# Minibinder substitutions against a dehydratase

The target was 4a-hydroxytetrahydrobiopterin dehydratase from a Nitrospirota bacterium. The site combined its N-terminal segment, nearby strand residues, and the C-terminal helix with the loop leading into it.

Target sequence: METAMDSGWIESGSAIEREFTFSSYLDGAKFAATVAEKAEEVAHHPDIVIGYKKVKIITTTHDRGDTVTQKDINLANEIDTLYQAG

Starting binder, a 92-residue design with four helices: NSNKKSKRKKRKLSRRKIRMLLMINAMRRALRRLMKKLGIKSKKLKKKFEKILERLEEAVEEASEEELEEVMKIMKRAFKKMAAAILIAAAQ

Here is the predicted structure of the unmutated complex.
């Protein structure tokens, strides 16, 4: 059982990233579109990589010379919420 | 004044702070799952938890690297108390 405090996000260079899994490629693509909509709402945009039944999300703050800020932490929370709801 | 909150959102985070803030995200999700599992729909309780979680985020962001071990202990205690509050609410 995953511990309650394990976020699923890892640090990768100057970004944080998480991989999400799905029962179908199409469900992954739909999730990616939902994430893109959220990114527009909050004006903070991750890289979204759609793979086979997997979607990787990578977020960093570019106007700080590519570094992780609270904007990335907040976006990660929103994305996790979208995944949990689906 | 929102200037303090704006500066906080743009501050570069150390690796330990990143991990701790992500842990707070995970705590938020775990508490939501527990409330859903136990049928707790109280908006008052959810707002109280969000205020506590926001204060924990602020503590992590503002702490020196030396202070982060103590902040971690505070985070764990707060999580246990919030989880207990959910269980008490479910028992009533």
């Amino acid at each position: 059982m995953e511990t309650a405090m394990d976020s699923g996000w890892i640090e990768s260079g100057s970004a944080i990233e998480r991989e999400f899994t799905f029962s179908s490629y199409l469900d992954g693509a739909k999730f990616a579109a939902t994430v893109a909509e959220k990114a527009e709402e909050v004006a903070h945009h991750p890289d979204i990589v759609i793979g086979y039944k997997k979607v990787k999300i990578i977020t960093t703050t570019h106007d700080r010379g590519d570094t992780v800020t609270q904007k990335d932490i907040n976006l990660a929370n929103e994305i996790d919420t979208l995944y949990q709801a689906g | 004044n929102s200037n303090k909150k704006s500066k906080r959102k743009k501050r570069k985070l150390s690796r330990r702070k990143i991990r701790m803030l992500l842990m707070i995200n995970a705590m938020r999700r775990a508490l939501r799952r527990l409330m859903k599992k136990l049928g707790i729909k109280s908006k008052k309780l959810k707002k109280k938890f969000e205020k506590i979680l926001e204060r924990l985020e602020e503590a992590v962001e503002e702490a020196s690297e030396e202070e982060l071990e103590e902040v971690m202990k505070i985070m764990k205690r707060a999580f246990k108390k919030m989880a207990a509050a959910i269980l008490i609410a479910a028992a009533q």

All structures were computed, and every statement about binding is a prediction from a modelled interface, not a measurement. Each step changed the best design so far, called the reference, and was compared with it.

## The target's N-terminus and the interface margins

Step 1 was F79L, in binder helix 4, where Phe79 had packed against the target's Ala4. The variant was predicted to bind more tightly and became the reference. Leu79 lay against the target's Met1 and Met5, while the binder gained contacts from Met75 to Met5 and from Ala83 to Met1, plus a backbone hydrogen bond from Met27 to Ala4. The smaller side chain probably let this segment settle closer.

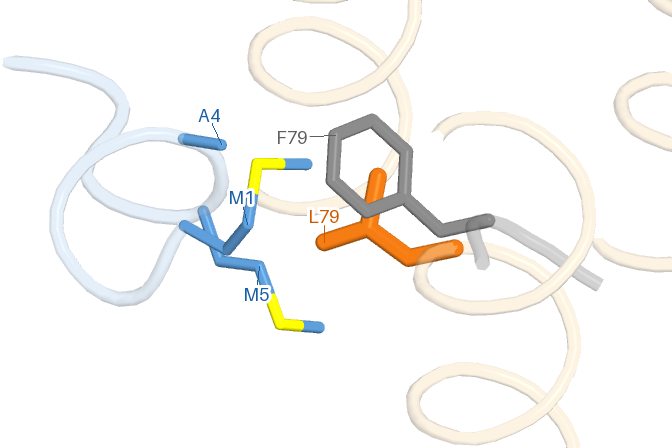
F79L beside target Met1, Ala4 and Met5, with the old side chain gray, the new one orange and target residues blue. Here and below, any dashes link polar atoms that lie close in one sampled model; the discussion ignores those that don't recur across predictions.

Step 2, R28H, replaced an arginine in binder helix 2 that only grazed the target's Asn77. Predicted affinity was essentially unchanged, and the reference stayed. His28 made no lasting contact, and the binder's Lys80 took over from Ala83 against target Met1. The arginine apparently contributed little.

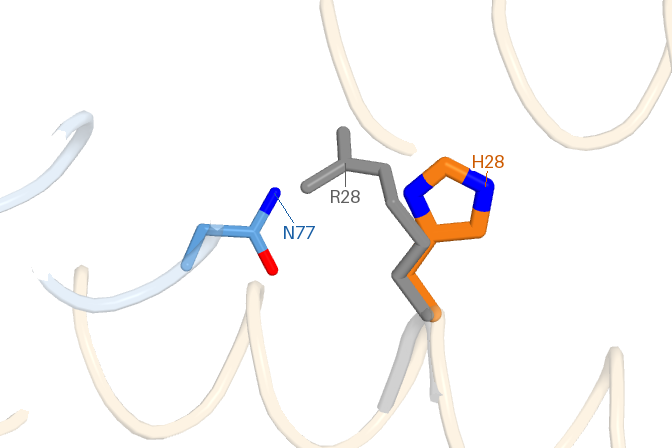
R28H near target Asn77.

Step 3 combined R11M, E61D and L79D. The binder's loop residue Arg11 had brushed target Val68, Thr69 and Gln70, Glu61 in helix 3 had brushed Gln70, and Leu79 had packed on Met1 and Met5. Predicted affinity decreased, so the set was dropped. Met11 skimmed Thr69, Asp61 lost contact, and Asp79 kept only Met5. The neighbouring contacts gained in step 1 disappeared. A carboxylate among methionines was a plausible cause, though it was not tested alone.

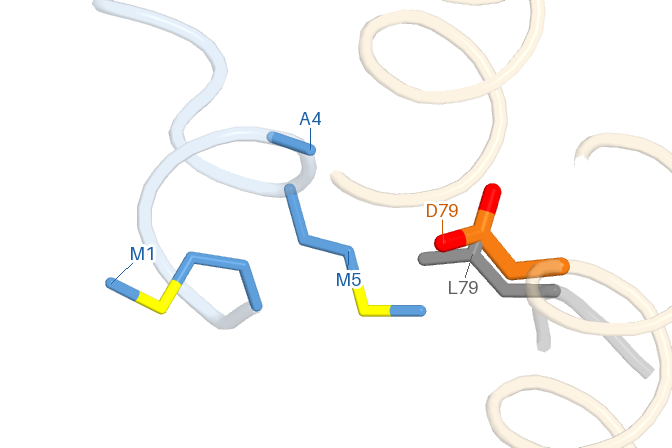
L79D beside target Met1, Ala4 and Met5.

Step 4 returned to the binder's Arg28, at the edge of target Asn77, with R28D. The variant was predicted to bind about as well as the reference and was not kept. Asp28 touched Asn77 just as lightly, and tolerance of a reversed charge suggested a peripheral position.

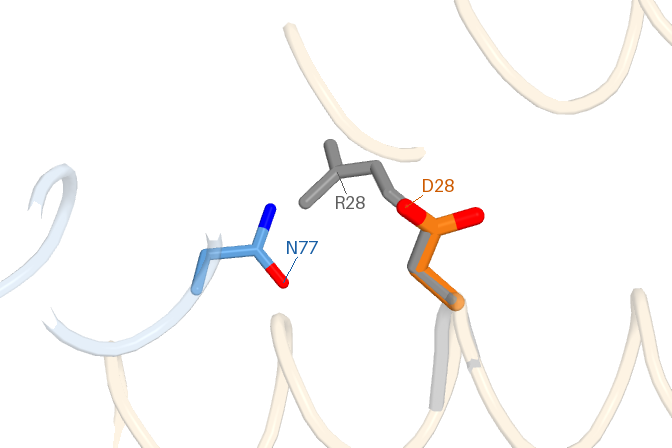
R28D near target Asn77.

In step 5, M23L changed a helix 2 residue resting on the target's Met5. This design was predicted to bind more weakly and was discarded. Leu23 still reached Met5, but binder Ala26 lost target Ser7, and binder Met27 and Ala30 lost Ala4. Branched leucine may have displaced a segment that flexible methionine accommodated.

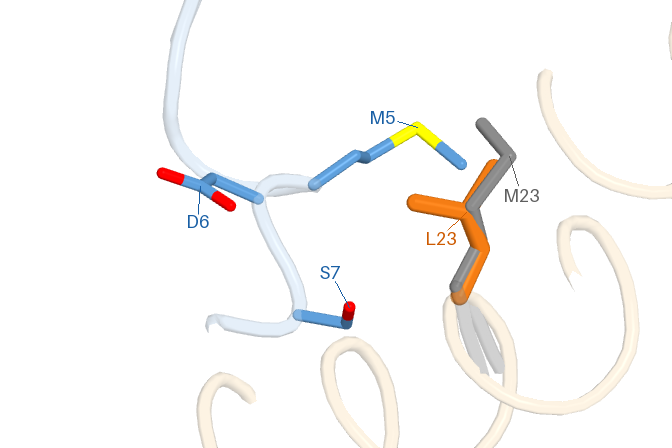
M23L with target Met5, Asp6 and Ser7.

Step 6, M75W, altered another partner of target Met5, this time in helix 4. Predicted affinity decreased, and Met75 was retained. Trp75 found no stable partner, binder Lys76 lost Met5, and binder Met27 and Ala30 again parted from Ala4. The rigid indole was probably too bulky for this cluster.

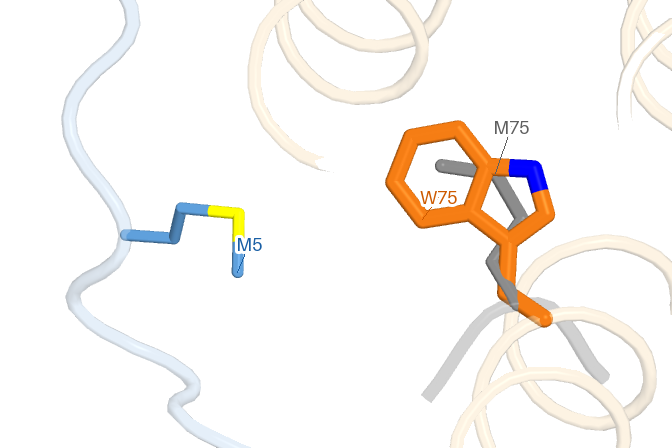
M75W near target Met5.

Step 7 made R11W, where the binder's arginine had lightly touched target Val68, Thr69 and Gln70. Predicted binding held level, leaving the reference in place. Trp11 only skimmed Arg64, Val68 and Thr69, apparently finding no pocket. The binder's Lys9 lost its backbone hydrogen bonds to target residues 69 to 71 without evident cost.

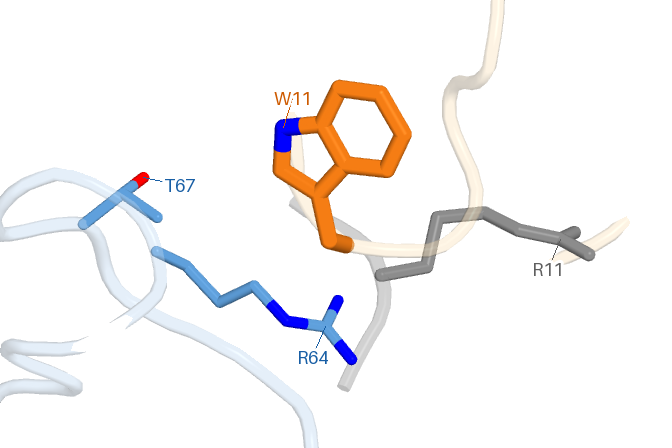
R11W near target Arg64 and Thr67.

Step 8, A83V, enlarged a helix 4 side chain that packed on the target's Met1. There was no appreciable change in predicted affinity, and alanine stayed. Val83 made the same contact, suggesting spare room but little reward for filling it.

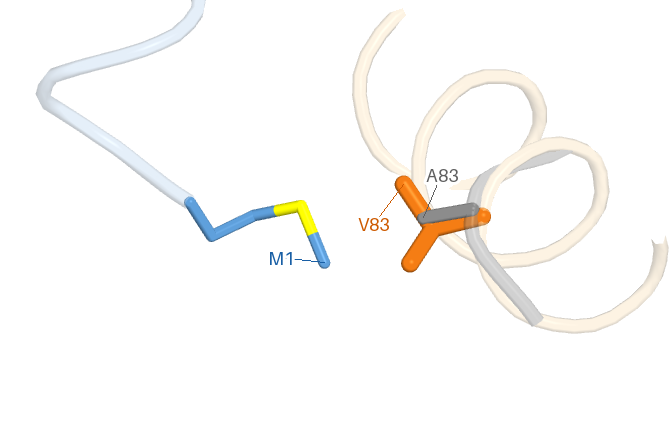
A83V beside target Met1.

## The central hydrophobic patch and the target's C-terminal helix

Step 9 brought together R15N, L22Q and A83S. In helix 2, the binder's Arg15 had packed on target Glu11, and Leu22 on Trp9, Ile16 and Ile73. Ala83 had touched Met1. The variant was predicted to bind much more weakly and was rejected. Asn15 kept Glu11, but Gln22 held only Ile73 and Ser83 lost contact. Binder Ile18 also left Glu11, and Asn25 lost its hydrogen bond to the Ile73 backbone. A polar amide in the hydrophobic patch seemed the likeliest cause, although the substitutions were not separated.

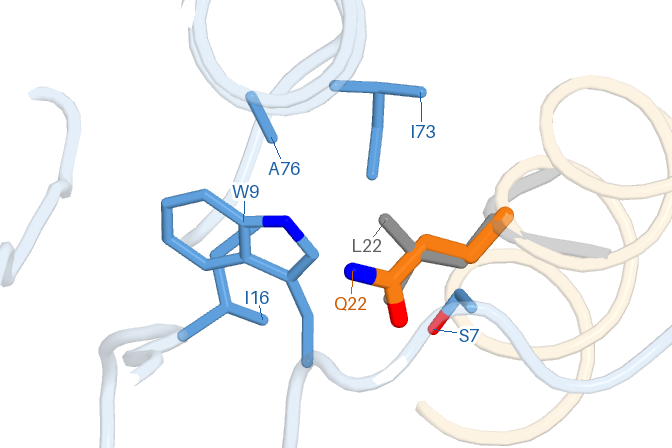
L22Q among target Ser7, Trp9, Ile16, Ile73 and Ala76.

Step 10 comprised K12R, L21K and E61Q. The binder's Lys12 had leaned on target Thr67, Leu21 had packed on Ile73, and Glu61 had grazed Gln70. Predicted affinity remained similar, and none was carried forward. Lys21 still packed on Ile73, presumably through its methylene chain, and hydrogen-bonded to Gln70. Arg12 and Gln61 made no persistent contacts, and binder Lys9 lost its backbone bonds. Gains and losses may have cancelled.

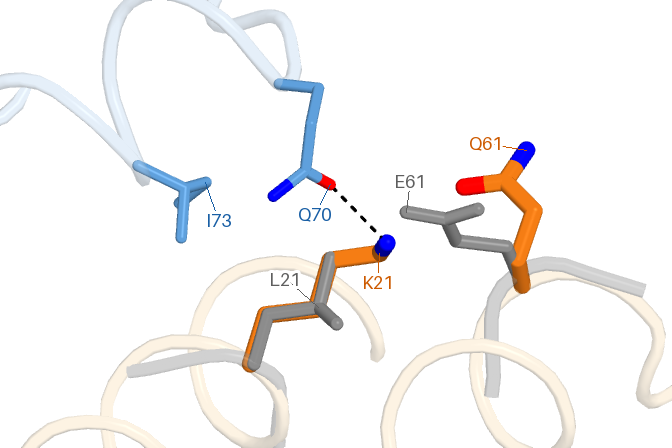
L21K and E61Q near target Gln70 and Ile73.

Step 11 was R29Q, in helix 2. Arg29 had formed a salt bridge with target Asp80 and a hydrogen bond to the Ser7 backbone, while lying close to the like-charged Arg18. Predicted affinity increased, making this the reference. Gln29 hydrogen-bonded to Asn77, including its backbone, and to Thr81 and Gln84, while packing on Asp80 and Gln84. These bonds along the target helix probably outweighed the lost salt bridge, and escaping Arg18 may have helped.

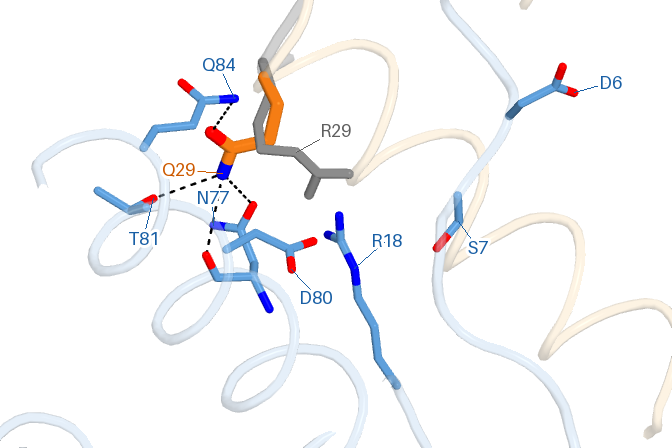
R29Q with target Arg18, Asn77, Asp80, Thr81 and Gln84.

Step 12 joined L22F, Q29D and K76M. The binder's Leu22 had sat against target Trp9, Ile16 and Ile73, Gln29 had bonded to Asn77, Thr81 and Gln84, and Lys76 had packed on Met5. Predicted affinity decreased sharply, and the set was abandoned. The complex could not be modelled reliably, so the new contacts were unknown. Phe22 might have crowded the patch, or Asp29 repelled target Asp80, but neither explanation could be checked.

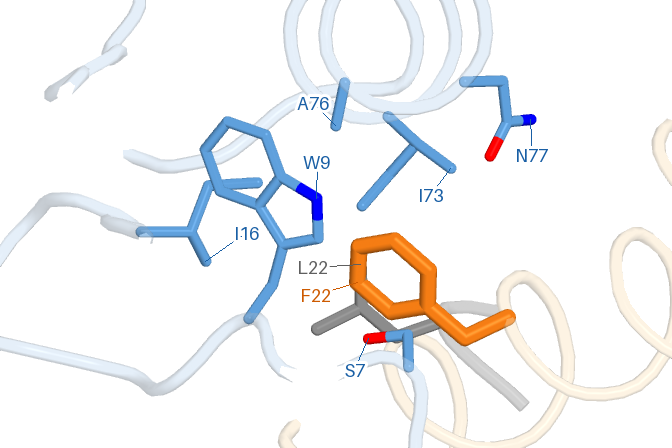
L22F with target Trp9, Ile16, Ile73, Ala76 and Asn77.

Step 13 tried Q29K, R32Q and E61S. Beside the binder's Gln29, with its bonds to the target helix, Arg32 had hydrogen-bonded to Gln84, while Glu61 had barely reached Gln70. The design was predicted to bind comparably, so the reference stood. Lys29 preserved the bonds to Asn77 and Thr81, Gln32 lost contact, and Ser61 stayed marginal. Position 29 could evidently carry a positive charge, suggesting that its hydrogen-bond partners mattered more than neutrality.

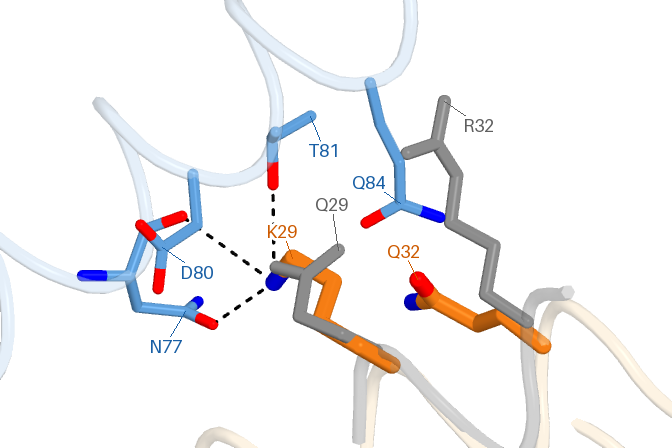
Q29K and R32Q along target Asn77, Asp80, Thr81 and Gln84.

## Around the target's Gln70 and Ile73

Step 14 was K9L, in binder helix 1, where the reference's Lys9 packed on target Gln70. Predicted affinity barely moved, and the variant was set aside. Leu9 kept that packing and made backbone hydrogen bonds to Thr69, Gln70 and Lys71. As in step 7, these bonds seemed to count for little.

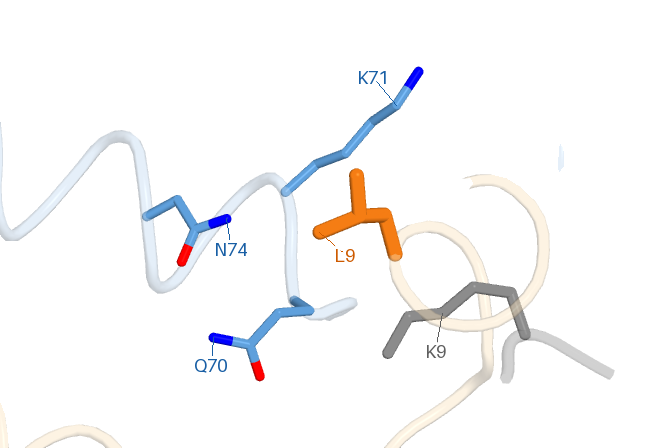
K9L near target Gln70, Lys71 and Asn74, with the old binder laid onto the new pose.

Step 15 combined K9L with K10D and E61H. The binder's Lys9 had packed on target Gln70, Lys10 had lacked a steady partner, and Glu61 had only grazed Gln70. The design was predicted to bind more tightly and became the reference. Leu9 packed on Gln70 and Lys71 and made a backbone bond to Thr69. Asp10 formed a salt bridge with Lys71, and His61 both packed on and hydrogen-bonded to Gln70. Since K9L alone had been neutral, the gain probably needed the complementary charge, the histidine or both.

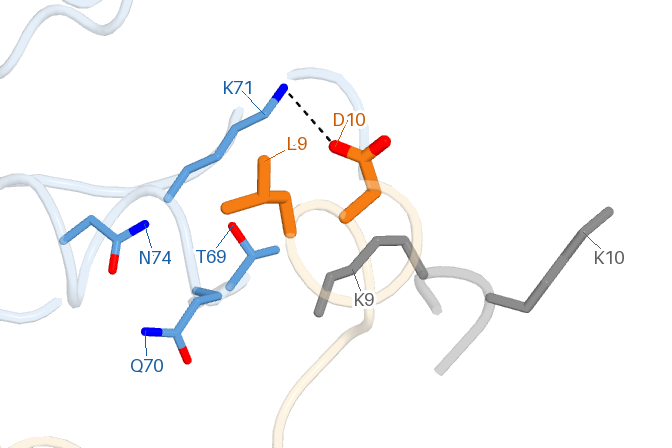
K9L and K10D near target Thr69, Gln70, Lys71 and Asn74, with the old binder laid onto the new pose.

Step 16, L21I, exchanged the binder leucine resting on target Ile73 for its isomer. The variant was predicted to bind far more weakly and was not kept. Ile21 still packed on Ile73, and the contacts did not explain the drop. Branching next to the backbone, absent from both leucine and the tolerated lysine, may have disturbed helix 2.

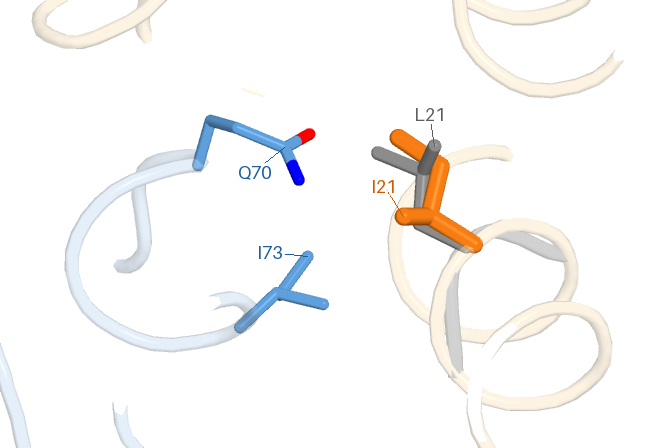
L21I beside target Gln70 and Ile73.

## The design and the target's preferences

The best design came from step 15 and carried K9L, K10D, R29Q, E61H and F79L. It was predicted to bind much more tightly than the starting binder, with a confidently modelled interface.

Final sequence: NSNKKSKRLDRKLSRRKIRMLLMINAMRQALRRLMKKLGIKSKKLKKKFEKILERLEEAVHEASEEELEEVMKIMKRALKKMAAAILIAAAQ

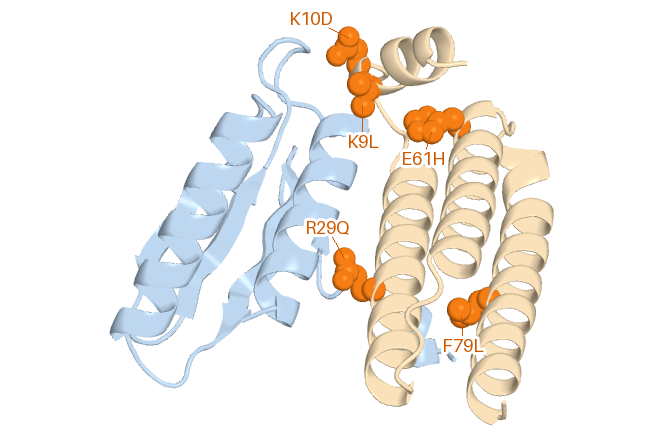
The final complex, with the target pale blue, the binder pale orange and side chains that differ from the start as orange spheres.

The predictions favored moderately sized hydrophobic residues around target Met1, Ala4 and Met5, namely binder Met23, Met75 and Leu79. They favored keeping Leu22 against the patch of Trp9, Ile16 and Ile73, and Leu21 on Ile73. On the polar surface, they favored a residue at binder position 29 that bonded to Asn77 and Thr81, such as glutamine. The combination of Leu9, Asp10 and His61 suited target Gln70 and Lys71. Binder positions 11 and 28 were permissive, and 83 accepted valine.

The substitutions to avoid, on these predictions, were isoleucine at 21, leucine at 23 and a large aromatic at 75 or 79. Glutamine or phenylalanine at 22 and aspartate at 29 or 79 were also suspect, though each was seen only alongside other changes.